Client: The target is a bacterial nucleotidyltransferase domain-containing protein, possibly one domain of a longer chain. Target sequence: MIDLDEKHFEQIRSILEAIVPGARVLAFGSRVSGKAGKYSDLDLAVDAGRKLSLSELGRLKEAFSESDLPFLVDVIDWNDTEDYFRRIIAAKAVEIRSPTGLKHVSSSG
The binder is a nanobody of 113 residues, numbered sequentially along the chain. Starting sequence: QVQLQESGGGLVQPGGSLRLSCAASGTLSNILLMGWYRQAPGKERELVASIMRGGSANYAESVEGRFTISRDNVKNTLYLQMNSLKPEDTAMYYCRDIVGLSWGQGTQVTVSS

Co-folded model of the target and the binder:
């Protein structure tokens, strides 16, 4: 479980879906380890299956910065992260699922 | 919170086109990230297109190449141009200020022969 207010969680998911649709997103750090305060940063690793462009990463950071969230959202690119740190993240991370999942899967009716 | 109102929905034949509009009550240029969502009967609401203030857009795979999102900051209006419409595009379409958590009321699009 991620230590987040439901309203904030919905806002975060919506931003991620809109800017990096289909990416796997992992929350890590204090909000998943049980050590978070109300204003602790939220740490996110974004895995798009490729390196994010500088503009994609910048748009994510800008969207979170302009939100009215009461804490900072720190975004890193999973595919531009050292293996050692990936293992640390993966050991405790909680996945944030996109509402649509992969672009073509969840709407096949 | 900005208020949003959609228009332009209707009944159209497969292969046809529609242009949806979303009028914003505030200054659209102050809204970083806008989107169009749709909800078909019995399905969850899904994002179909998003656009940043700077013009960068993303599309759901199911609509890529057929739909175009755009924004006119002078008219405070978000648009969705829908071409090559298919029966599976039938849904209620909603405009959203994604960062600001605002939704429009929806406009119905029905694609049927």
């Amino acid at each position: 479980m991620i230590d987040l207010d439901e309203k904030h969680f919905e806002q975060i998911r919506s931003i991620l879906e809109a800017i990096v649709p289909g990416a796997r997103v992992l929350a890590f750090g204090s909000r998943v380890s049980g050590k978070a305060g109300k204003y602790s940063d939220l740490d996110l690793a974004v895995d798009a299956g490729r390196k994010l462009s500088l503009s994609e990463l910048g748009r994510l950071k800008e969207a979170f910065s302009e939100s009215d969230l009461p804490f900072l959202v720190d975004v890193i690119d999973w595919n531009d992260t050292e293996d050692y740190f990936r293992r640390i993240i993966a050991a405790k991370a909680v996945e944030i699922r996109s509402p649509t999942g992969l672009k073509h899967v969840s709407s096949s009716g | 919170q900005v208020q949003l109102q959609e228009s332009g929905g209707g009944l159209v034949q497969p292969g046809g086109s529609l242009r949806l509009s979303c009028a914003a009550s505030g200054t659209l240029s102050n809204i970083l990230l806008m989107g169009w969502y749709r909800q078909a009967p019995g399905k969850e609401r899904e994002l179909v297109a998003s656009i940043m203030r700077g013009g960068s857009a993303n599309y759901a795979e199911s609509v890529e190449g057929r739909f175009t999102i755009s924004r006119d900051n002078v008219k405070n209006t978000l648009y969705l141009q829908m071409n090559s419409l298919k029966p599976e595009d039938t849904a209620m379409y909603y405009c959203r200020d994604i960062v600001g958590l605002s939704w429009g009321q929806g406009t119905q699009v029905t694609v049927s022969s």
How does this starting design sit?

Consultant: Mostly against target helices, with all three binder loops taking part. Every pose and every verdict on binding here is computed from predicted structures; nothing has been measured.

In CDR1, binder Leu32 lies on the target's Glu62, Ala63 and Glu66, while Leu33 covers Ala18 and Ile19. In CDR2, Ser50 hydrogen-bonds to the backbone of target Ala18, Met52 rests on Ile19 and Arg59, and Arg53 forms salt bridges with Glu62 and Glu66. In CDR3, Arg96 pairs with target Glu10 and hydrogen-bonds to Ser14, Ile98 fills a patch made by Ser14, Ile15 and Ala18, and the backbone of Val99 hydrogen-bonds to Gln11. This design is the first running best.

Client: The first candidate carries two CDR3 edits, V99M and L101I. What do the old residues do?

Consultant: Besides its backbone bond to target Gln11, Val99 packs against Ile15 and Ser67. Leu101 packs against Gln11. The candidate is inferior by the score, so the starting design stays the running best. Met99 keeps the backbone bond and reaches more of the target, adding Ala63 and Glu66, but Ile101 has no lasting contact. That lost contact may matter, though the pair cannot be separated.

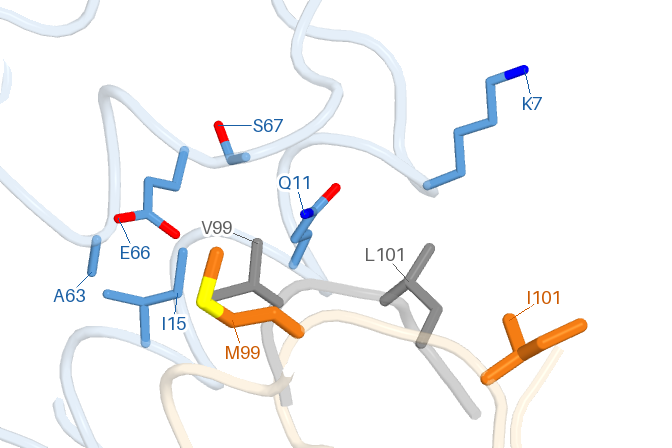
V99M and L101I in close-up, old side chains gray, new ones orange, and target residues blue, including Gln11, Ile15 and Glu66. Dashes in these pictures mark polar contacts in a single prediction; the text counts only contacts that most of the models share.

Client: Next, R53S in CDR2 together with I98L in CDR3?

Consultant: Arg53 holds the salt bridges to target Glu62 and Glu66, and Ile98 sits on Ser14, Ile15 and Ala18. By the score this candidate is far inferior, and the running best is unchanged. The prediction settles on no trustworthy placement, so there are no new contacts to read. Serine has no charge to offer the two glutamates, which is one likely cost, but leucine could equally be to blame.

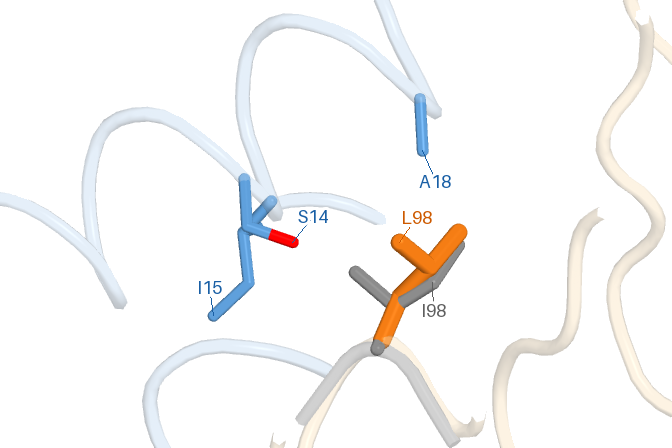
The I98L edit beside target Ser14, Ile15 and Ala18.

Client: What about G100K alone, in CDR3?

Consultant: Gly100 makes no steady contact with the target. The edit proves inferior by the score, and the starting design still leads. The model places Lys100 without confidence. Since glycine has no side chain, the added bulk may be hard to fit here, but the contacts do not settle the matter.

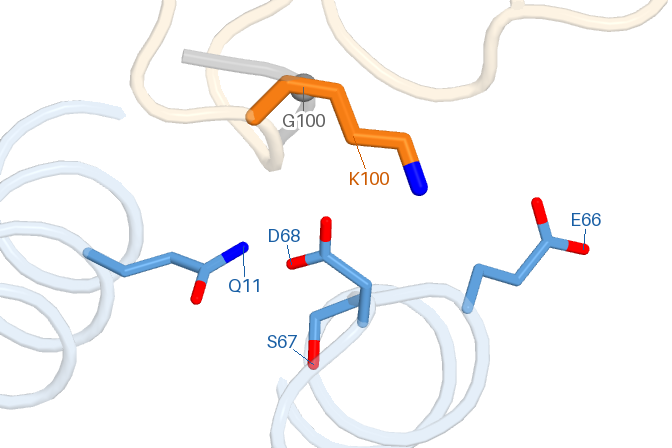
The G100K edit near target Gln11, Glu66, Ser67 and Asp68.

Client: And L101S on its own?

Consultant: Leu101 packs on target Gln11. The candidate is level with the running best by the score, so Leu101 stays. Ser101 hydrogen-bonds to Gln11 instead, and the backbone of Ile98 gains a bond to the same residue, while Val99 loses its packing on Ile15. A polar contact with a polar glutamine plausibly makes up for the lost packing.

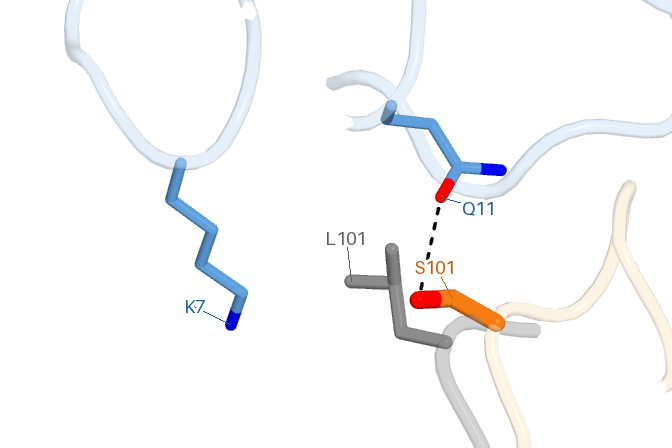
The L101S edit beside target Lys7 and Gln11.

Client: Then S50R in CDR2?

Consultant: Ser50 is small; its side chain hydrogen-bonds to the backbone of target Ala18 and packs on that residue. With arginine there, the candidate is far inferior by the score and is dropped. No dependable pose emerges. Arginine is much larger and positively charged, so crowding is a reasonable suspicion on this background.

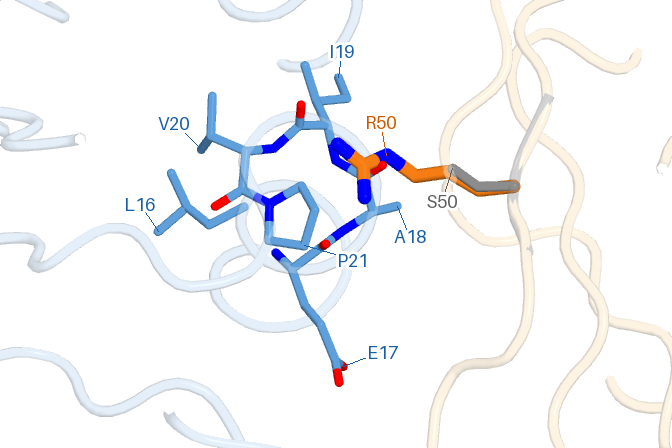
The S50R variant laid onto the earlier design's pose, around target Glu17, Ala18 and Ile19.

Client: I98L now comes by itself. What is at stake?

Consultant: The same Ile98 packing on target Ser14, Ile15 and Ala18. Alone, the edit is still far inferior by the score, and the running best holds. Again the interface is not confidently placed. Leucine is just as greasy as isoleucine, so the difference probably lies in side-chain shape rather than polarity.

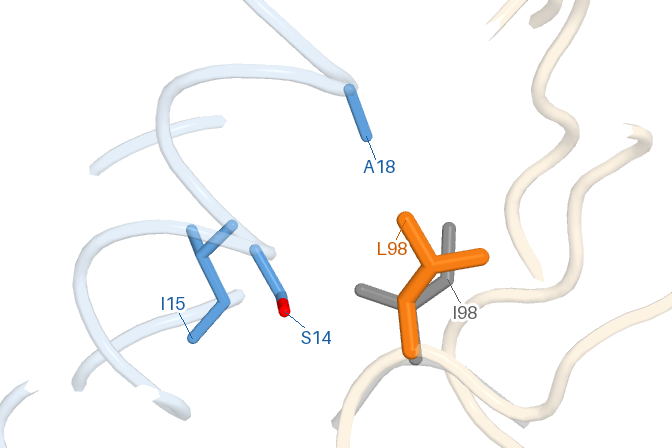
The single edit I98L against target Ser14, Ile15 and Ala18.

Client: R96L, also in CDR3?

Consultant: Arg96 forms the salt bridge with target Glu10 and a hydrogen bond to Ser14. Swapped for leucine, it leaves a candidate far inferior by the score, which is not carried forward. The predicted pose is unreliable. Leucine can make neither polar contact, and that probably explains the drop.

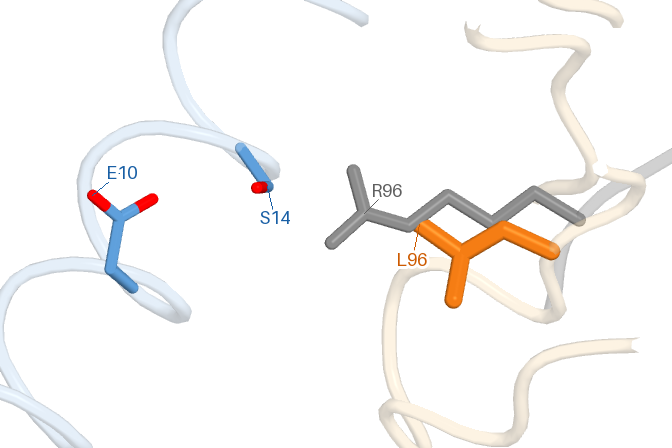
The R96L edit facing target Glu10 and Ser14.

Client: Three edits together now: L33M, R53Y and V99N?

Consultant: Leu33 packs on target Ala18 and Ile19, Arg53 pairs with Glu62 and Glu66, and Val99 adds its packing and its backbone bond to Gln11. The trio is far inferior by the score, leaving the running best as it was. No new contact can be trusted. Tyr53 lacks the positive charge that faces the glutamates, a plausible part of the loss, but no single edit can be blamed.

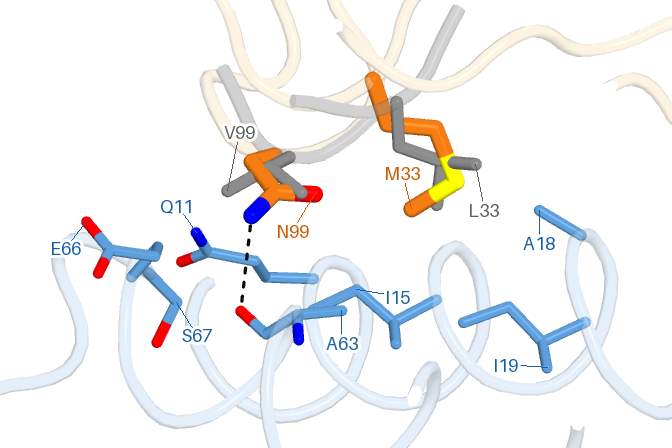
V99N and L33M among target Gln11, Ala18, Ile19 and Glu66.

Client: G54D with Y59N, both in CDR2?

Consultant: Gly54 touches nothing steadily, and Tyr59 only grazes target Lys103. This candidate is superior by the score and becomes the new running best. Asp54 forms a salt bridge with target Arg59. Asn59 pairs backbone to backbone with Lys103 and packs on Val105. Opposite charges meeting at Arg59 likely help, though the two edits share the credit.

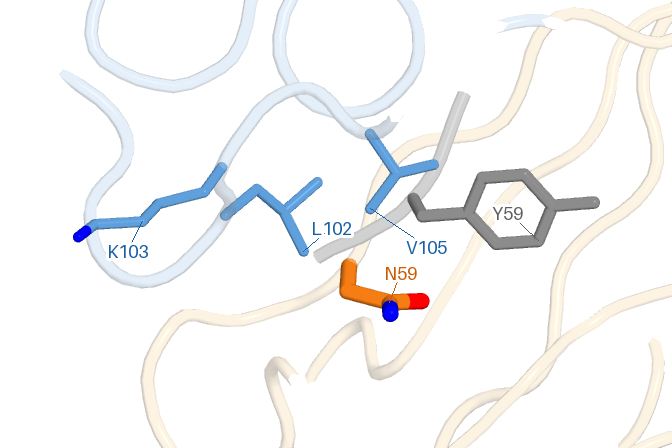
The Y59N edit beside target Leu102, Lys103 and Val105.

Client: On that background come L33I, S50R and L101S. What do they replace?

Consultant: Leu33 on target Ala18 and Ile19, Ser50 on Ala18, and Leu101 on Gln11. The combination is superior by the score and takes over as the running best. Ile33 and Ser101 keep their predecessors' packing partners. Arg50's side chain still bonds to the backbone of Ala18, despite sitting near the like-charged Arg59. Some contacts elsewhere disappear, including one from Asn58 to Ala18. S50R fails alone on the starting design; perhaps Asp54's negative charge now makes a second arginine easier to accept, but this is untested.

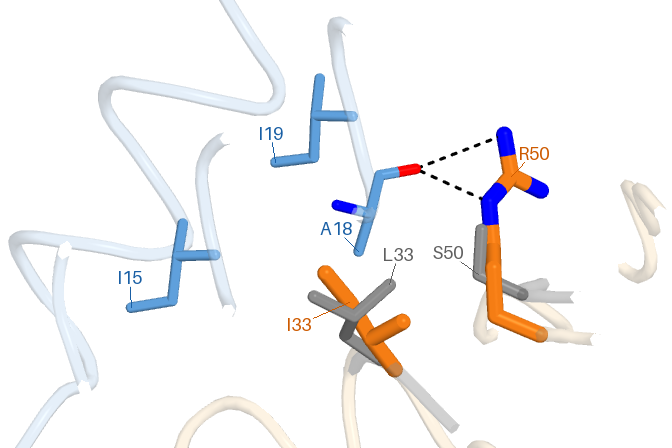
L33I and S50R around target Ile15, Ala18 and Ile19.

Client: Next, I33L and R50S, which restore the starting residues, plus I98Q?

Consultant: Ile33 packs on target Ala18 and Ile19, Arg50 holds Ala18, and Ile98 covers Ser14, Ile15 and Ala18. The candidate is far inferior by the score, so all three residues stay. Its pose is too uncertain to interpret. Polar Gln98 is probably a poor match for a largely nonpolar patch, although the two reversions may contribute.

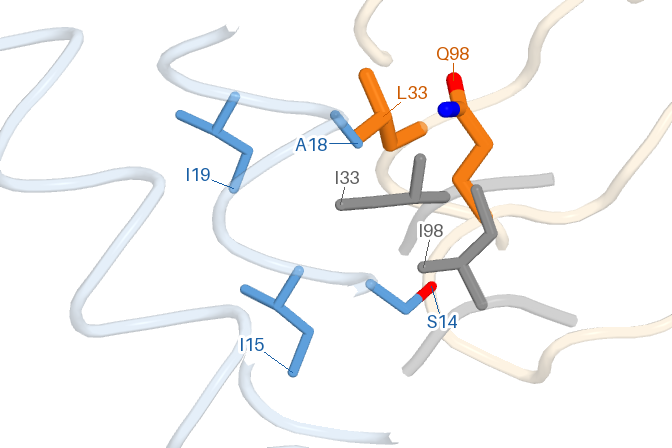
I98Q and I33L near target Ser14, Ile15, Ala18 and Ile19.

Client: G100K again, on this changed background?

Consultant: Here Gly100 only brushes target Gln11 and Asp68. This time the edit is superior by the score, and it gives a new running best. Lys100 forms a salt bridge with Asp68, packs on it, and hydrogen-bonds to the backbone of Glu66. A positive side chain suits that acidic spot. Why it fails on the starting design is not clear from the contacts.

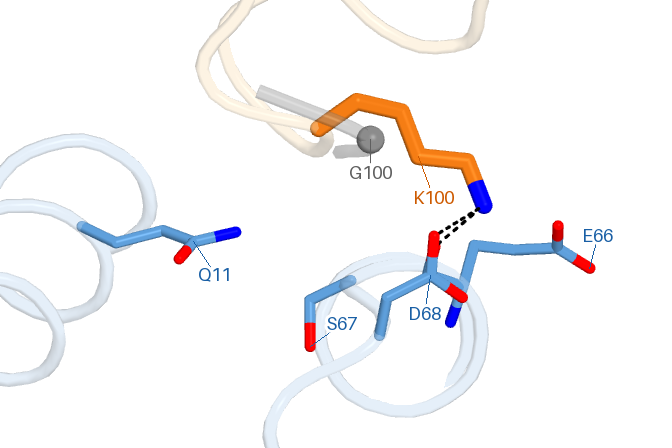
The G100K edit with target Gln11, Glu66, Ser67 and Asp68.

Client: L32T, N59D and R96N together?

Consultant: Leu32 packs on target Glu62 and Glu66, Asn59 pairs with the backbone of Lys103, and Arg96 holds Glu10 and Ser14. The result is far inferior by the score, and the running best survives. Thr32 bonds to Glu66, Asp59 merely skims Leu102 and Lys103, and Asn96 makes no steady contact. Losing the charge pair with Glu10 is the likeliest cost, in line with R96L, but the other edits may add to it.

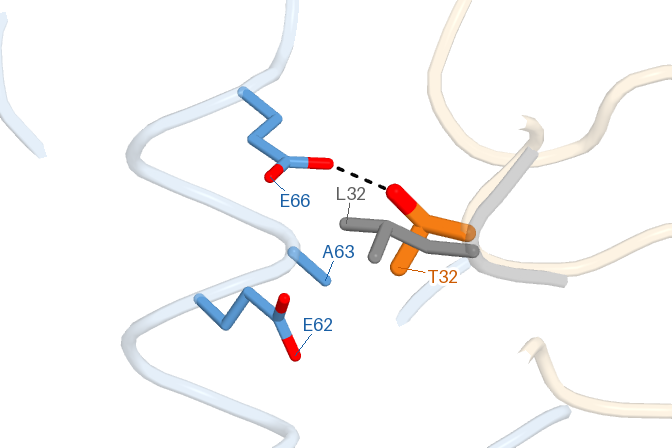
The L32T edit beside target Glu62, Ala63 and Glu66.

Client: R50F, N58K and I98D?

Consultant: Arg50 bonds to the backbone of target Ala18, Asn58 bonds to the backbone of Lys103 and packs on Val105, and Ile98 fills its usual patch. By the score, this trio is far inferior and goes no further. The model gives no firm placement. Lys58 would bring positive charge towards Lys103, and Asp98 would put a charge against nonpolar surface; either could hurt.

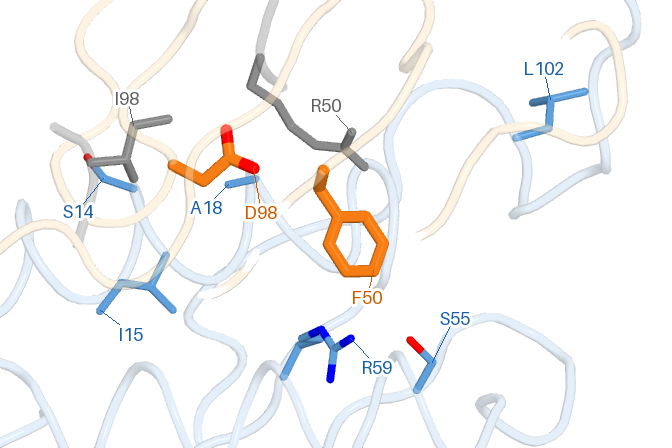
I98D and R50F around target Ser14, Ile15, Ala18 and Arg59.

Client: I33L paired with I98L?

Consultant: Both isoleucines pack on target Ala18; Ile33 also covers Ile19, and Ile98 also covers Ser14 and Ile15. The double edit is far inferior by the score, so both remain. No confident interface is predicted. I98L is just as damaging alone on the starting design, so shape at position 98 is the likelier problem.

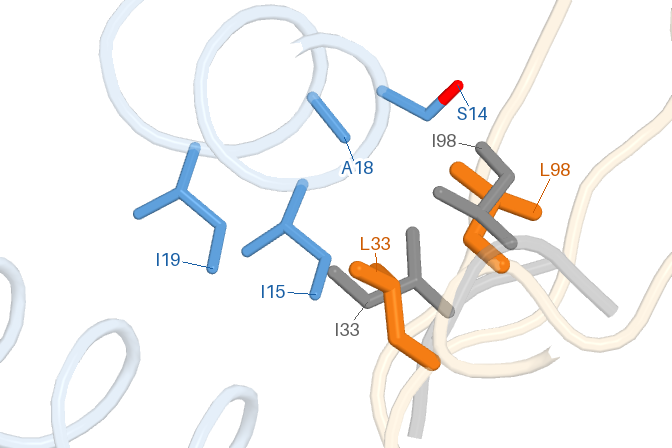
I98L and I33L against target Ser14, Ile15, Ala18 and Ile19.

Client: And M52W with K100S?

Consultant: Met52 packs on target Ile19 and Arg59, while Lys100 holds Asp68 and the backbone of Glu66. The candidate is far inferior by the score, and the running best stands. Trp52 touches the same two residues, but Ser100 only grazes Gln11, and the whole pose shifts. Losing the lysine's charge pair probably matters; tryptophan's bulk may too.

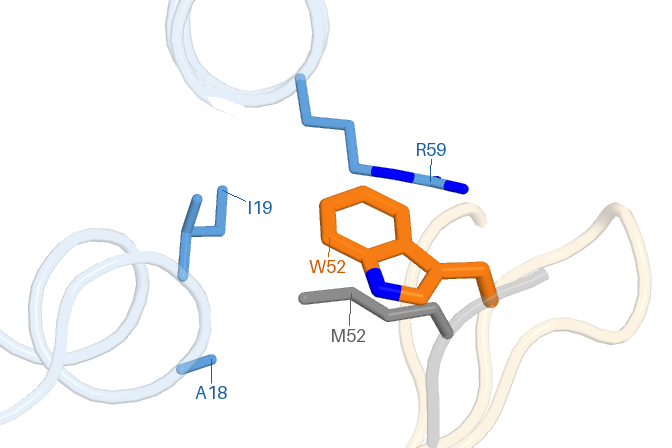
The M52W edit over target Ala18, Ile19 and Arg59.

Client: Which design finishes as the overall best?

Consultant: The one that adds G100K to the two earlier improvements. It carries L33I, S50R, G54D, Y59N, G100K and L101S, and is far superior to the starting design by the score, with a confidently predicted interface. Final sequence: QVQLQESGGGLVQPGGSLRLSCAASGTLSNILIMGWYRQAPGKERELVARIMRDGSANNAESVEGRFTISRDNVKNTLYLQMNSLKPEDTAMYYCRDIVKSSWGQGTQVTVSS

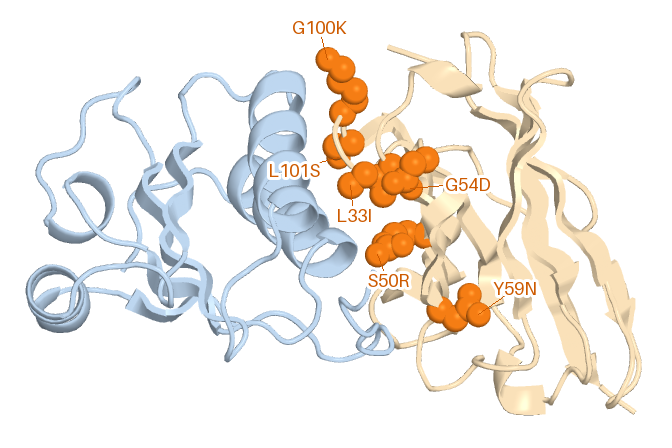
The whole final complex, target pale blue and binder pale orange, with the side chains that differ from the start as orange spheres.

Client: So what does this target want from a binder?

Consultant: The predictions favor a nonpolar core ringed by matched charges. Position 98 wants isoleucine against target Ser14, Ile15 and Ala18: leucine fails even alone, and candidates with glutamine or aspartate fail too. Position 96 wants arginine for Glu10 and Ser14; avoid leucine, and probably asparagine.

Keep a nonpolar residue at 33 over Ala18 and Ile19, and Arg53 facing Glu62 and Glu66, though position 53 is only tested in combinations. Asp54 opposite Arg59 and Asn59 beside Lys103 look favorable as a pair. Position 101 tolerates leucine or serine near Gln11.

Positions 50 and 100 depend on background. Arg50 and Lys100 each fail alone on the starting design, yet appear in improved candidates later, with Lys100 meeting Asp68. An edit that loses once may therefore merit another try after its surroundings change.